The target is an archaeal toxin of the VapC family, part of a type II toxin-antitoxin system. The binder, a nanobody, is modelled against a largely helical site that joins a stretch near the toxin's N-terminus with its last helix and C-terminal tail.

Target sequence: MSKRKIEGIIDASTFYPLLKKVGKSAASLLTRLAILDLTKYELGNVIWKEHMLGLIDDWKNCIENWSKIIEEMQTYSIKIQHLKYVENIAIERNLTFYDASYIYVSEANNLKLITLDEDMLNKCKNSISLDKFLIEHP

Starting nanobody sequence: EVQLVESGGGLVQPGGSLTLSCAASGSTSGINIMAWYRQAPGKKRELVAGISIGGVIAYMDSVKGRFTISRDNAKNSVYLQMNSLRAEDTAVYYCAAVILLGGYRVYWGQGTLVTVSS

Predicted starting complex, target first:
């Protein structure tokens, strides 16, 4: 199956606020982007945390809506042979292994990394904020 | 729906200045980004400058230091101050608005012509 043309990879710090903002009508933007397999776990944890804090009323509807969008997105994963490269990024750049996984996939596939995380913006040359990405790629 | 109206285009000598304005009307509450693009004859439309509601700014390399984008959120307006104009700046300049709230959409104005000629 041929891959779709992907313009960038989006991390959870950016993806979750974007999903809340655009809602169900996100497909035209989000199908241009990829996530990591890790991103699904990060989103699930954010939904759980926000429910526990009383910030969302209907977590089931949130999961249902977001899972439909995620189903349409290309997903990258870290394989066993990639672990040492990801670890090297994490150690050398003083990042978590999770954040380094995003950087690794971004750099290995020559994809922009779309993030709101200041550490990621400072520590990944391919990184770009969501707003700047949308200005440059409307 | 959002409507965008550009103004301020015209004929100017090389080295001169112009200020472009764009006002948004209609359902403007969801506008995240306002930007200027341009299209010269026979060329693709290209970004000139953009500014987000949060103050993130981008310029194309050839206009950095000569053009300044600014935004008045209360008036739903974006401005492009163009200084030290060159012949290669000749193009139709289009205002764009990117909406995120309630769905991703991009609206375009009709364009305003800028001609830089001696």
């Amino acid at each position: 199956m041929s891959k779709r043309k992907i313009e960038g990879i989006i991390d959870a710090s950016t993806f979750y606020p974007l999903l809340k903002k655009v809602g169900k009508s996100a497909a035209s933007l989000l199908t241009r982007l990829a996530i990591l397999d890790l991103t699904k776990y990060e989103l699930g944890n954010v939904i759980w945390k926000e429910h526990m804090l009383g910030l969302i009323d209907d977590w089931k509807n949130c999961i249902e809506n977001w899972s439909k969008i995620i189903e349409e997105m290309q997903t990258y994963s870290i394989k066993i042979q990639h672990l040492k490269y990801v670890e090297n990024i994490a150690i050398e750049r003083n990042l978590t292994f999770y954040d380094a996984s995003y950087i690794y996939v971004s750099e290995a596939n020559n994809l922009k990394l779309i993030t709101l995380d200041e550490d990621m913006l400072n520590k990944c040359k391919n990184s770009i904020s969501l707003d700047k990405f949308l200005i440059e790629h409307p | 729906e959002v409507q965008l109206v550009e103004s301020g285009g015209g004929l100017v000598q090389p080295g001169g200045s112009l200020t472009l304005s764009c006002a948004a009307s209609g359902s403007t509450s969801g506008i995240n980004i306002m930007a200027w693009y341009r299209q010269a004859p026979g060329k693709k439309r290209e970004l000139v400058a953009g500014i987000s509601i949060g103050g993130v700014i981008a310029y194309m390399d050839s206009v950095k230091g000569r053009f300044t984008i600014s935004r008045d959120n209360a008036k739903n307006s974006v401005y492009l101050q163009m200084n030290s104009l060159r012949a290669e700046d000749t193009a139709v300049y289009y205002c764009a608005a990117v909406i995120l709230l309630g769905g991703y959409r991009v609206y375009w104005g009709q364009g305003t012509l800028v001609t830089v000629s001696s």

Residues are numbered sequentially along each chain, not by an antibody scheme. At the start, CDR3 lies against target Leu18, Lys21, Val22, Leu29 and Leu134, while CDR1, CDR2 and the framework cover the stretch from target Asp131 to Pro138. All structures and binding effects here come from computation, not measurement. Each round makes one change to the current lead, initially the starting nanobody, and only improvements are carried forward.

## Round 1: Y104H

In the Y104H variant, predicted binding is far weaker than in the current lead. Tyr104 of CDR3 rests against target Leu29, and with histidine the nanobody cannot be placed reliably. The smaller, more polar ring may cover this hydrophobic surface poorly.

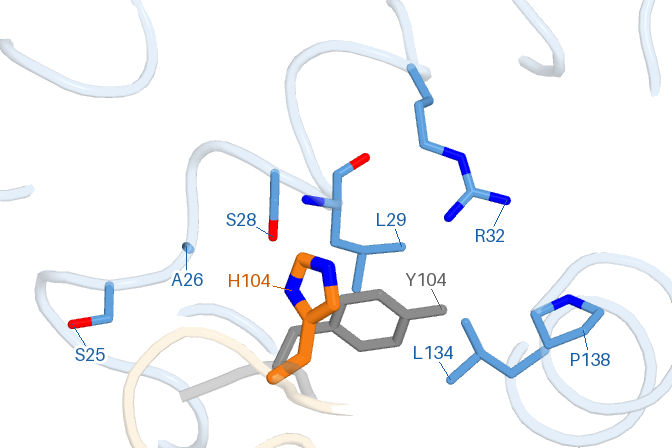
Y104H laid onto the lead's pose, with the old side chain gray, the new one orange, and target residues including Leu29 and Arg32 blue. Here and below, any dashes link polar atoms that lie close in one sampled model; the discussion ignores those that don't recur across predictions.

## Round 2: G103N

Following G103N, modelled binding is sharply reduced. Gly103 of CDR3 makes a backbone-to-backbone hydrogen bond with target Val22. Asparagine may disturb this close approach, but the variant gives no dependable structure to show how.

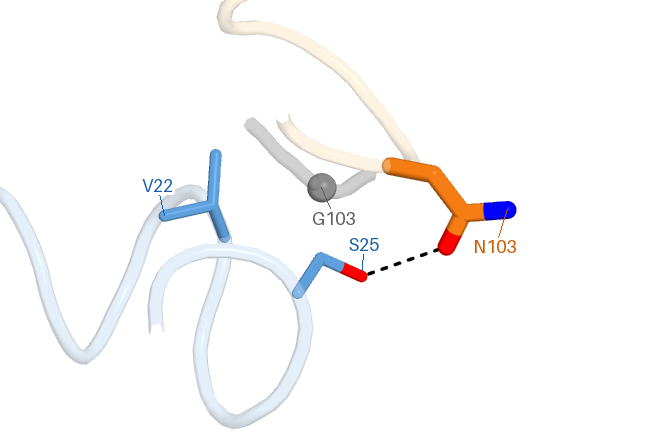
G103N beside target Val22 and Ser25.

## Round 3: N32H

Consider N32H: relative to the current lead, predicted affinity is raised. Asn32 of CDR1 only grazes target Lys21 and Asp131, whereas histidine both hydrogen-bonds to Asp131 and lies against it. This fuller engagement of the acidic residue probably explains the gain, and the variant becomes the current lead.

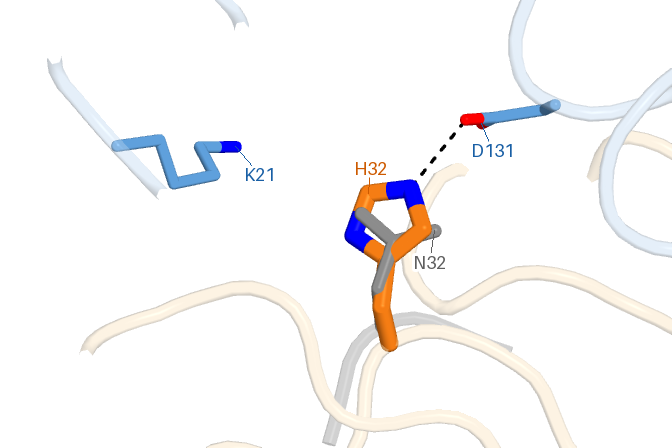
N32H with target Lys21 and Asp131.

## Round 4: L100I

Versus the current lead, L100I is predicted to bind far worse. Leu100 of CDR3 nestles among target Leu18, Lys21, Val22 and Leu134, bridging both halves of the site. Isoleucine is similarly hydrophobic yet yields no convincing complex, suggesting that side-chain shape matters here.

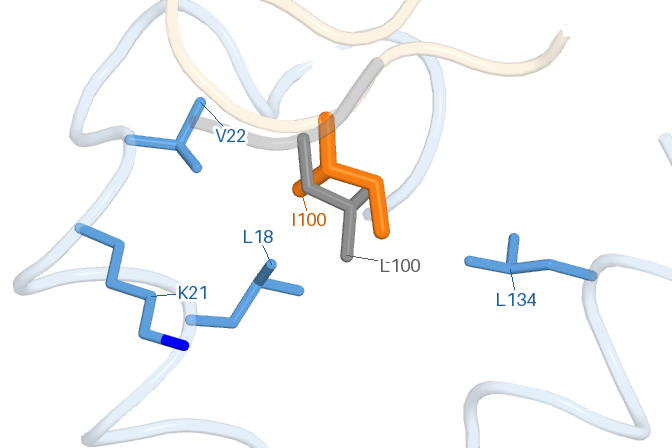
L100I among target Leu18, Lys21, Val22 and Leu134.

## Round 5: Y104L

In the Y104L variant, the computed association is much weaker than in the current lead. There, binder Tyr104 touches target Leu29 and also hydrogen-bonds to Arg32. Leucine offers neither ring nor hydroxyl and leaves the binding mode uncertain, so hydrophobicity alone appears insufficient.

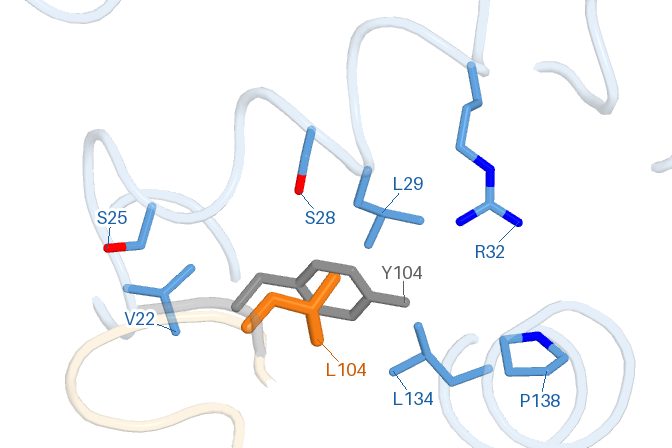
Y104L near target Leu29, Arg32 and Leu134.

## Round 6: H32R

Following H32R, predicted binding is essentially unaltered. Arginine in CDR1 still lies against target Asp131 and replaces histidine's hydrogen bond with a salt bridge. Elsewhere, binder Tyr104 gains a backbone hydrogen bond with target Ser25, while binder Leu100 loses its packing against target Lys21, Val22 and Leu134. These effects may cancel, and His32 stays.

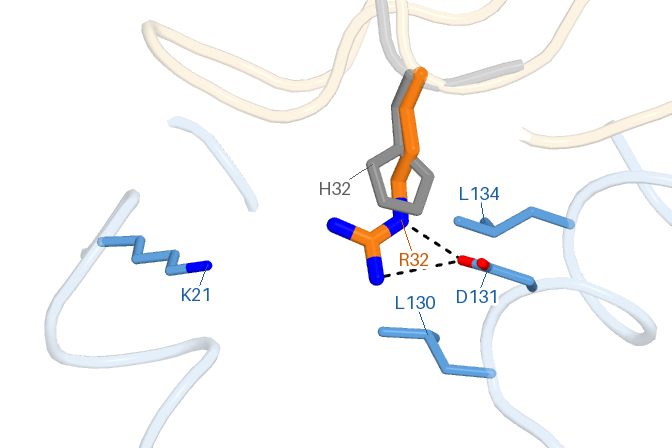
H32R with target Lys21, Leu130, Asp131 and Leu134.

## Round 7: Y104D

With Y104D, expected affinity falls far below that of the current lead. The binder tyrosine that meets target Leu29 and Arg32 gives way to a short carboxylate, and no reliable pose emerges. Any attraction to Arg32 seems unable to make up for the missing ring.

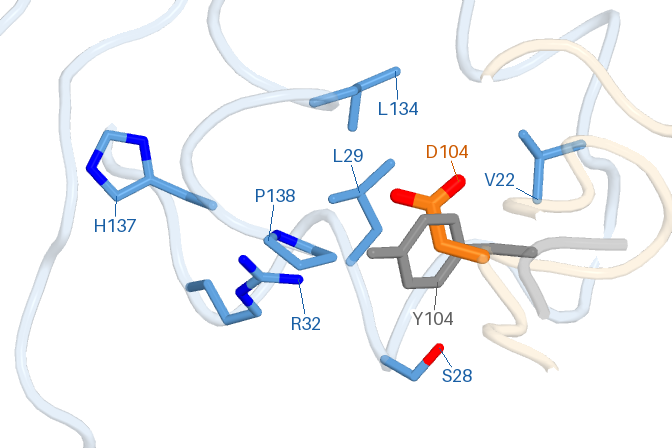
Y104D laid onto the lead's pose near target Leu29 and Arg32.

## Round 8: V56K

Against the current lead, V56K binds far worse in the prediction. Val56 of CDR2 sits against target Asp131 and Lys132, while the variant has no well-defined placement. Lysine could in principle pair with Asp131, but its length and its charge next to Lys132 may outweigh that.

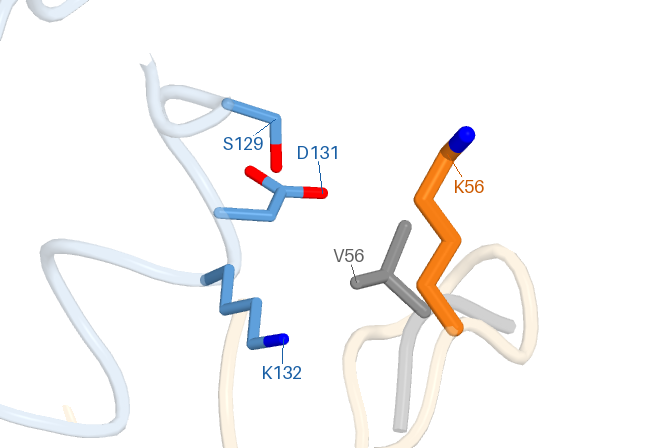
V56K laid onto the lead's pose beside target Ser129, Asp131 and Lys132.

## Round 9: L101V

In the L101V variant, modelled binding is about as strong as in the current lead. Both side chains at this CDR3 position lean on target Lys21, so leucine's extra carbon seems to add little. The change is not kept.

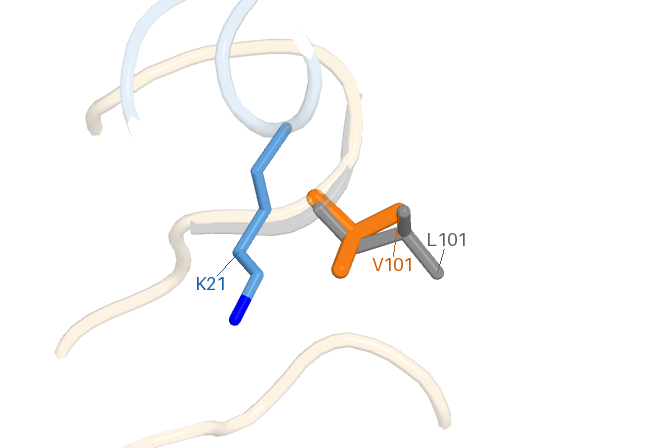
L101V next to target Lys21.

## Round 10: L101E

Following L101E, predicted binding is enhanced. Glutamate turns the binder's nonpolar contact with target Lys21 into a salt bridge. Complementing the lysine's charge appears more useful than touching it with either leucine or valine, and L101E joins N32H in the current lead.

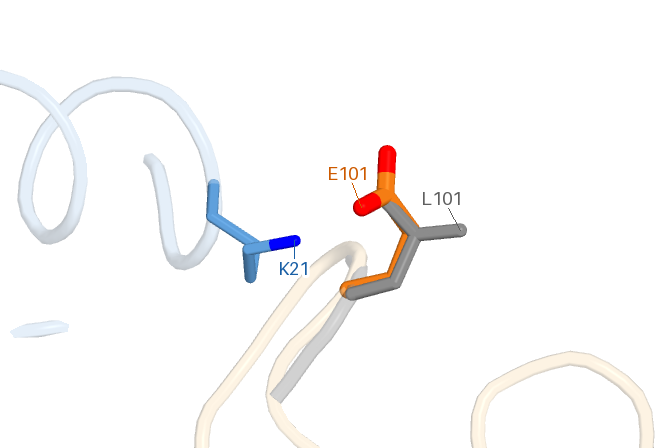
L101E next to target Lys21.

## Round 11: V106E

Consider V106E: computed affinity is lowered relative to the current lead. Val106 of CDR3 packs against target Pro138, which glutamate only brushes. Proline offers a carboxylate no charged partner, so the change probably gives up a nonpolar contact for nothing in return.

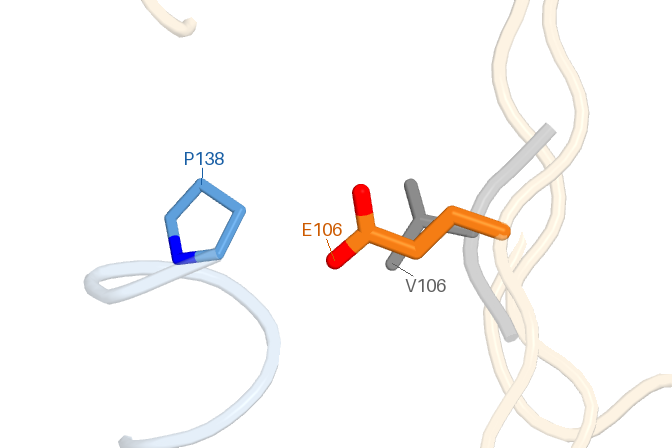
V106E beside target Pro138.

## Round 12: V98I

Versus the current lead, V98I is expected to bind better. Val98 of CDR3 has no consistent contact with the target, while isoleucine just reaches target Leu134 and Pro138. Framework Trp108 also takes over from binder Val106 against Pro138, so the benefit may come partly from repacking nearby. V98I is carried forward.

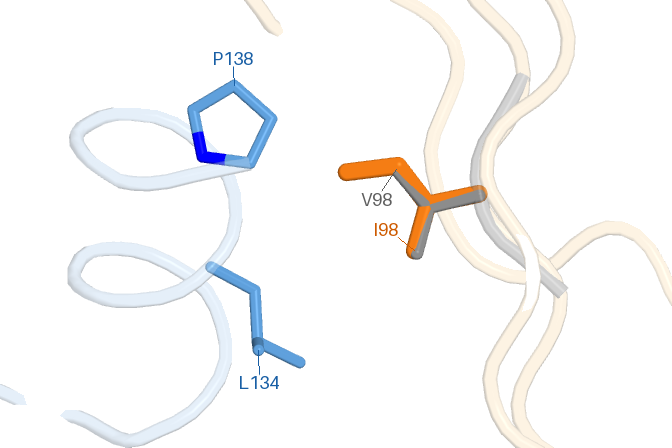
V98I with target Leu134 and Pro138.

## Round 13: G103E

In the G103E variant, predicted binding roughly matches the current lead. Glutamate skims target Val22 and Ser25 without glycine's backbone bond to Val22, and binder Leu100 loses its packing on target Lys21. In possible compensation, binder Ile98 and Tyr104 settle against target Leu134, and Tyr104 gains a backbone hydrogen bond to target Ser25. The contacts do not explain why glutamate is tolerated when asparagine, in an earlier lead, is not. Gly103 stays.

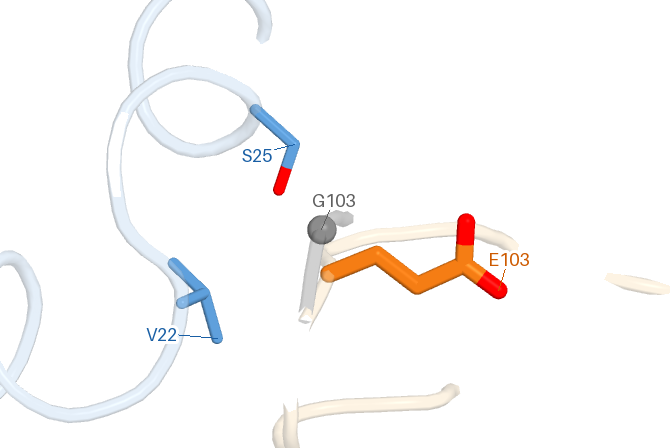
G103E beside target Val22 and Ser25.

## Round 14: H32N

Following H32N, a return to the starting residue, computed binding is reduced. This time asparagine hydrogen-bonds to target Asp131, but it lacks histidine's packing. Added contacts from binder Tyr104 to target Leu134 and binder Val106 to target Pro138 do not compensate. Packing against Asp131, which histidine and arginine share, thus seems to matter.

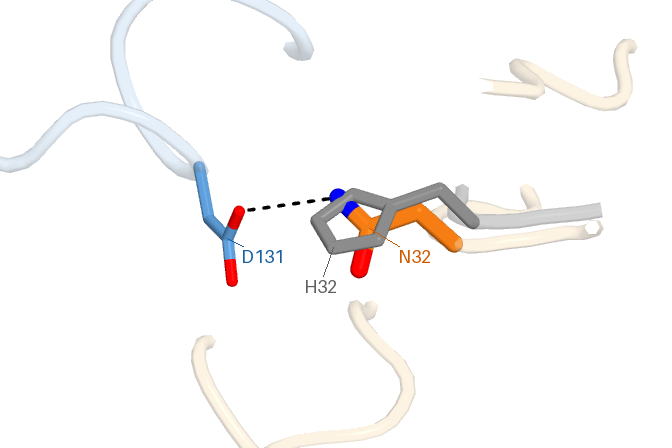
H32N beside target Asp131.

## Round 15: G54S

With G54S, predicted affinity is neither clearly raised nor lowered from the current lead. Gly54 of CDR2 makes no lasting contact, and serine adds a hydrogen bond to target Asp131. That carboxylate already bonds with binder His32 and Ser52, so another donor may be worth little. Gly54 is retained.

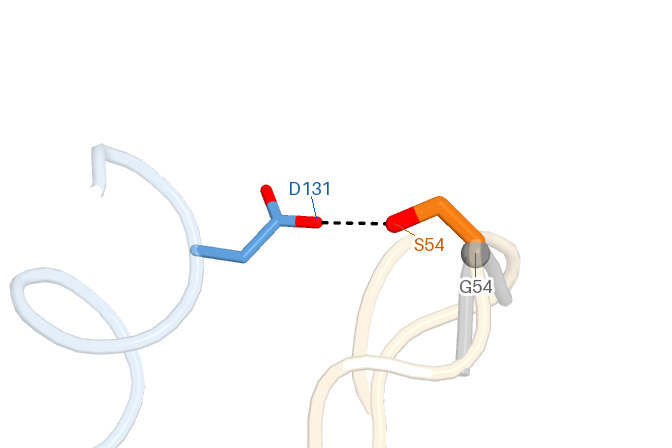
G54S near target Asp131.

## Round 16: L100Y

Compared with the current lead, L100Y is modelled to bind far worse. Tyrosine keeps leucine's contacts with target Lys21, Val22 and Leu134. Binder Tyr104 gains contact with target Leu134, while binder Val56 parts from target Lys132. These shifts hardly explain so large a drop, though poor shape fit would be consistent with L100I too.

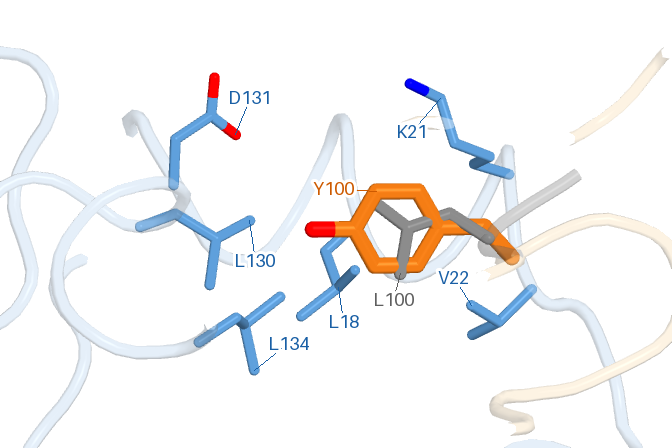
L100Y among target Leu18, Lys21, Val22 and Leu134.

## Round 17: S52D

In the S52D variant, the predicted interaction is weaker than in the current lead. Ser52 of CDR2 hydrogen-bonds to target Asp131; aspartate stays in contact but sets one negative charge beside another. Repulsion is the likely cause, and may also be why binder Val56 loses its hold on target Asp131 and Lys132.

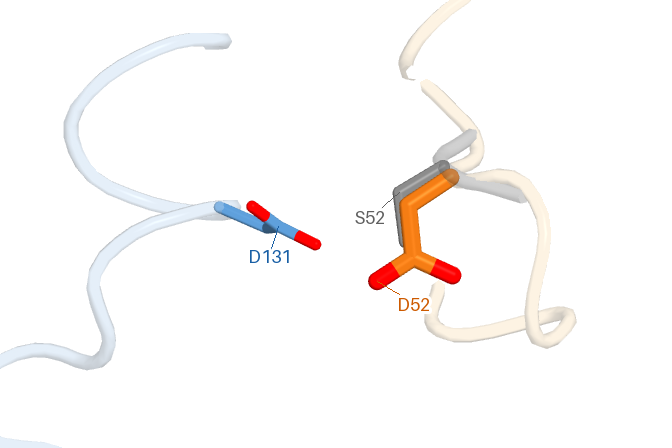
S52D beside target Asp131.

## Round 18: Y104W

Following Y104W, computed binding is greatly reduced. In the current lead, Tyr104 touches target Leu29 and shares a backbone hydrogen bond with Ser25. Tryptophan spreads over target Ala26, Leu29, Leu134 and Pro138 but loses that bond, while binder Ile33 and Trp108 lose their packing on target Asp131 and Pro138, respectively. The larger ring may gain surface at its neighbours' expense, and it is not kept.

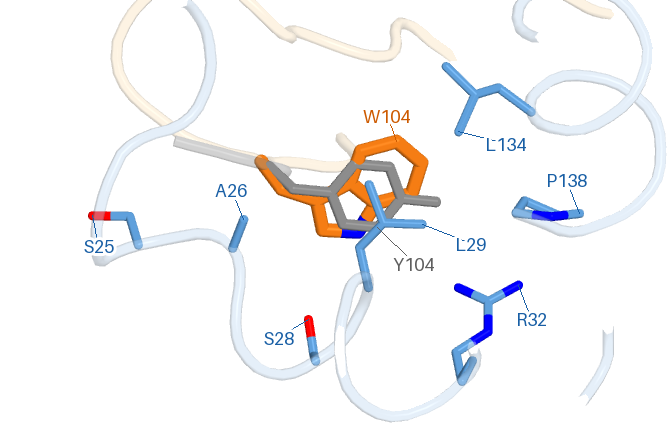
Y104W among target Ser25, Ala26, Leu29, Leu134 and Pro138.

## The resulting design

The best design of the series carries N32H, V98I and L101E. It is predicted to bind far better than the start, and its interface is modelled with confidence.

Final nanobody sequence: EVQLVESGGGLVQPGGSLTLSCAASGSTSGIHIMAWYRQAPGKKRELVAGISIGGVIAYMDSVKGRFTISRDNAKNSVYLQMNSLRAEDTAVYYCAAIILEGGYRVYWGQGTLVTVSS

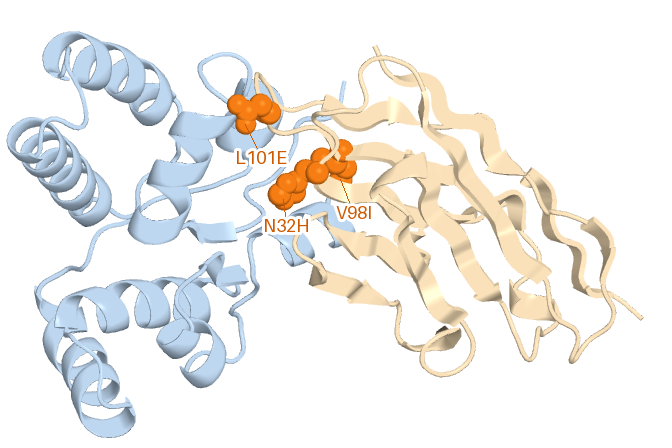
The whole final complex, with the target pale blue, the binder pale orange, and the side chains that differ from the start as orange spheres.

## What this target wants from a binder

Around target Asp131, the predictions favor hydrogen-bond donors that also pack closely: histidine at binder position 32, with arginine about equal, and serine at 52. Binder Ile33, Val56 and Ala58 add compact nonpolar contacts along the last helix, while framework Tyr37, Leu47 and Trp108 cover target Ile135, Glu136 and Pro138.

In CDR3, they favor Leu100 against target Lys21, Val22 and Leu134, and Tyr104 against target Leu29; every replacement tried at either position is very costly. The backbone of binder residues 102 to 104 hydrogen-bonds to target Lys21, Val22 and Ser25. Isoleucine is preferred to valine at binder position 98, and glutamate to leucine or valine at 101, although its salt bridge to target Lys21 is not a steady contact in the final model.

The predictions disfavor acidic residues at binder positions 52 and 106, lysine at 56 and asparagine at 103. An added hydrogen bond or a larger ring does not by itself improve predicted binding, so each new contact is best weighed against those it displaces.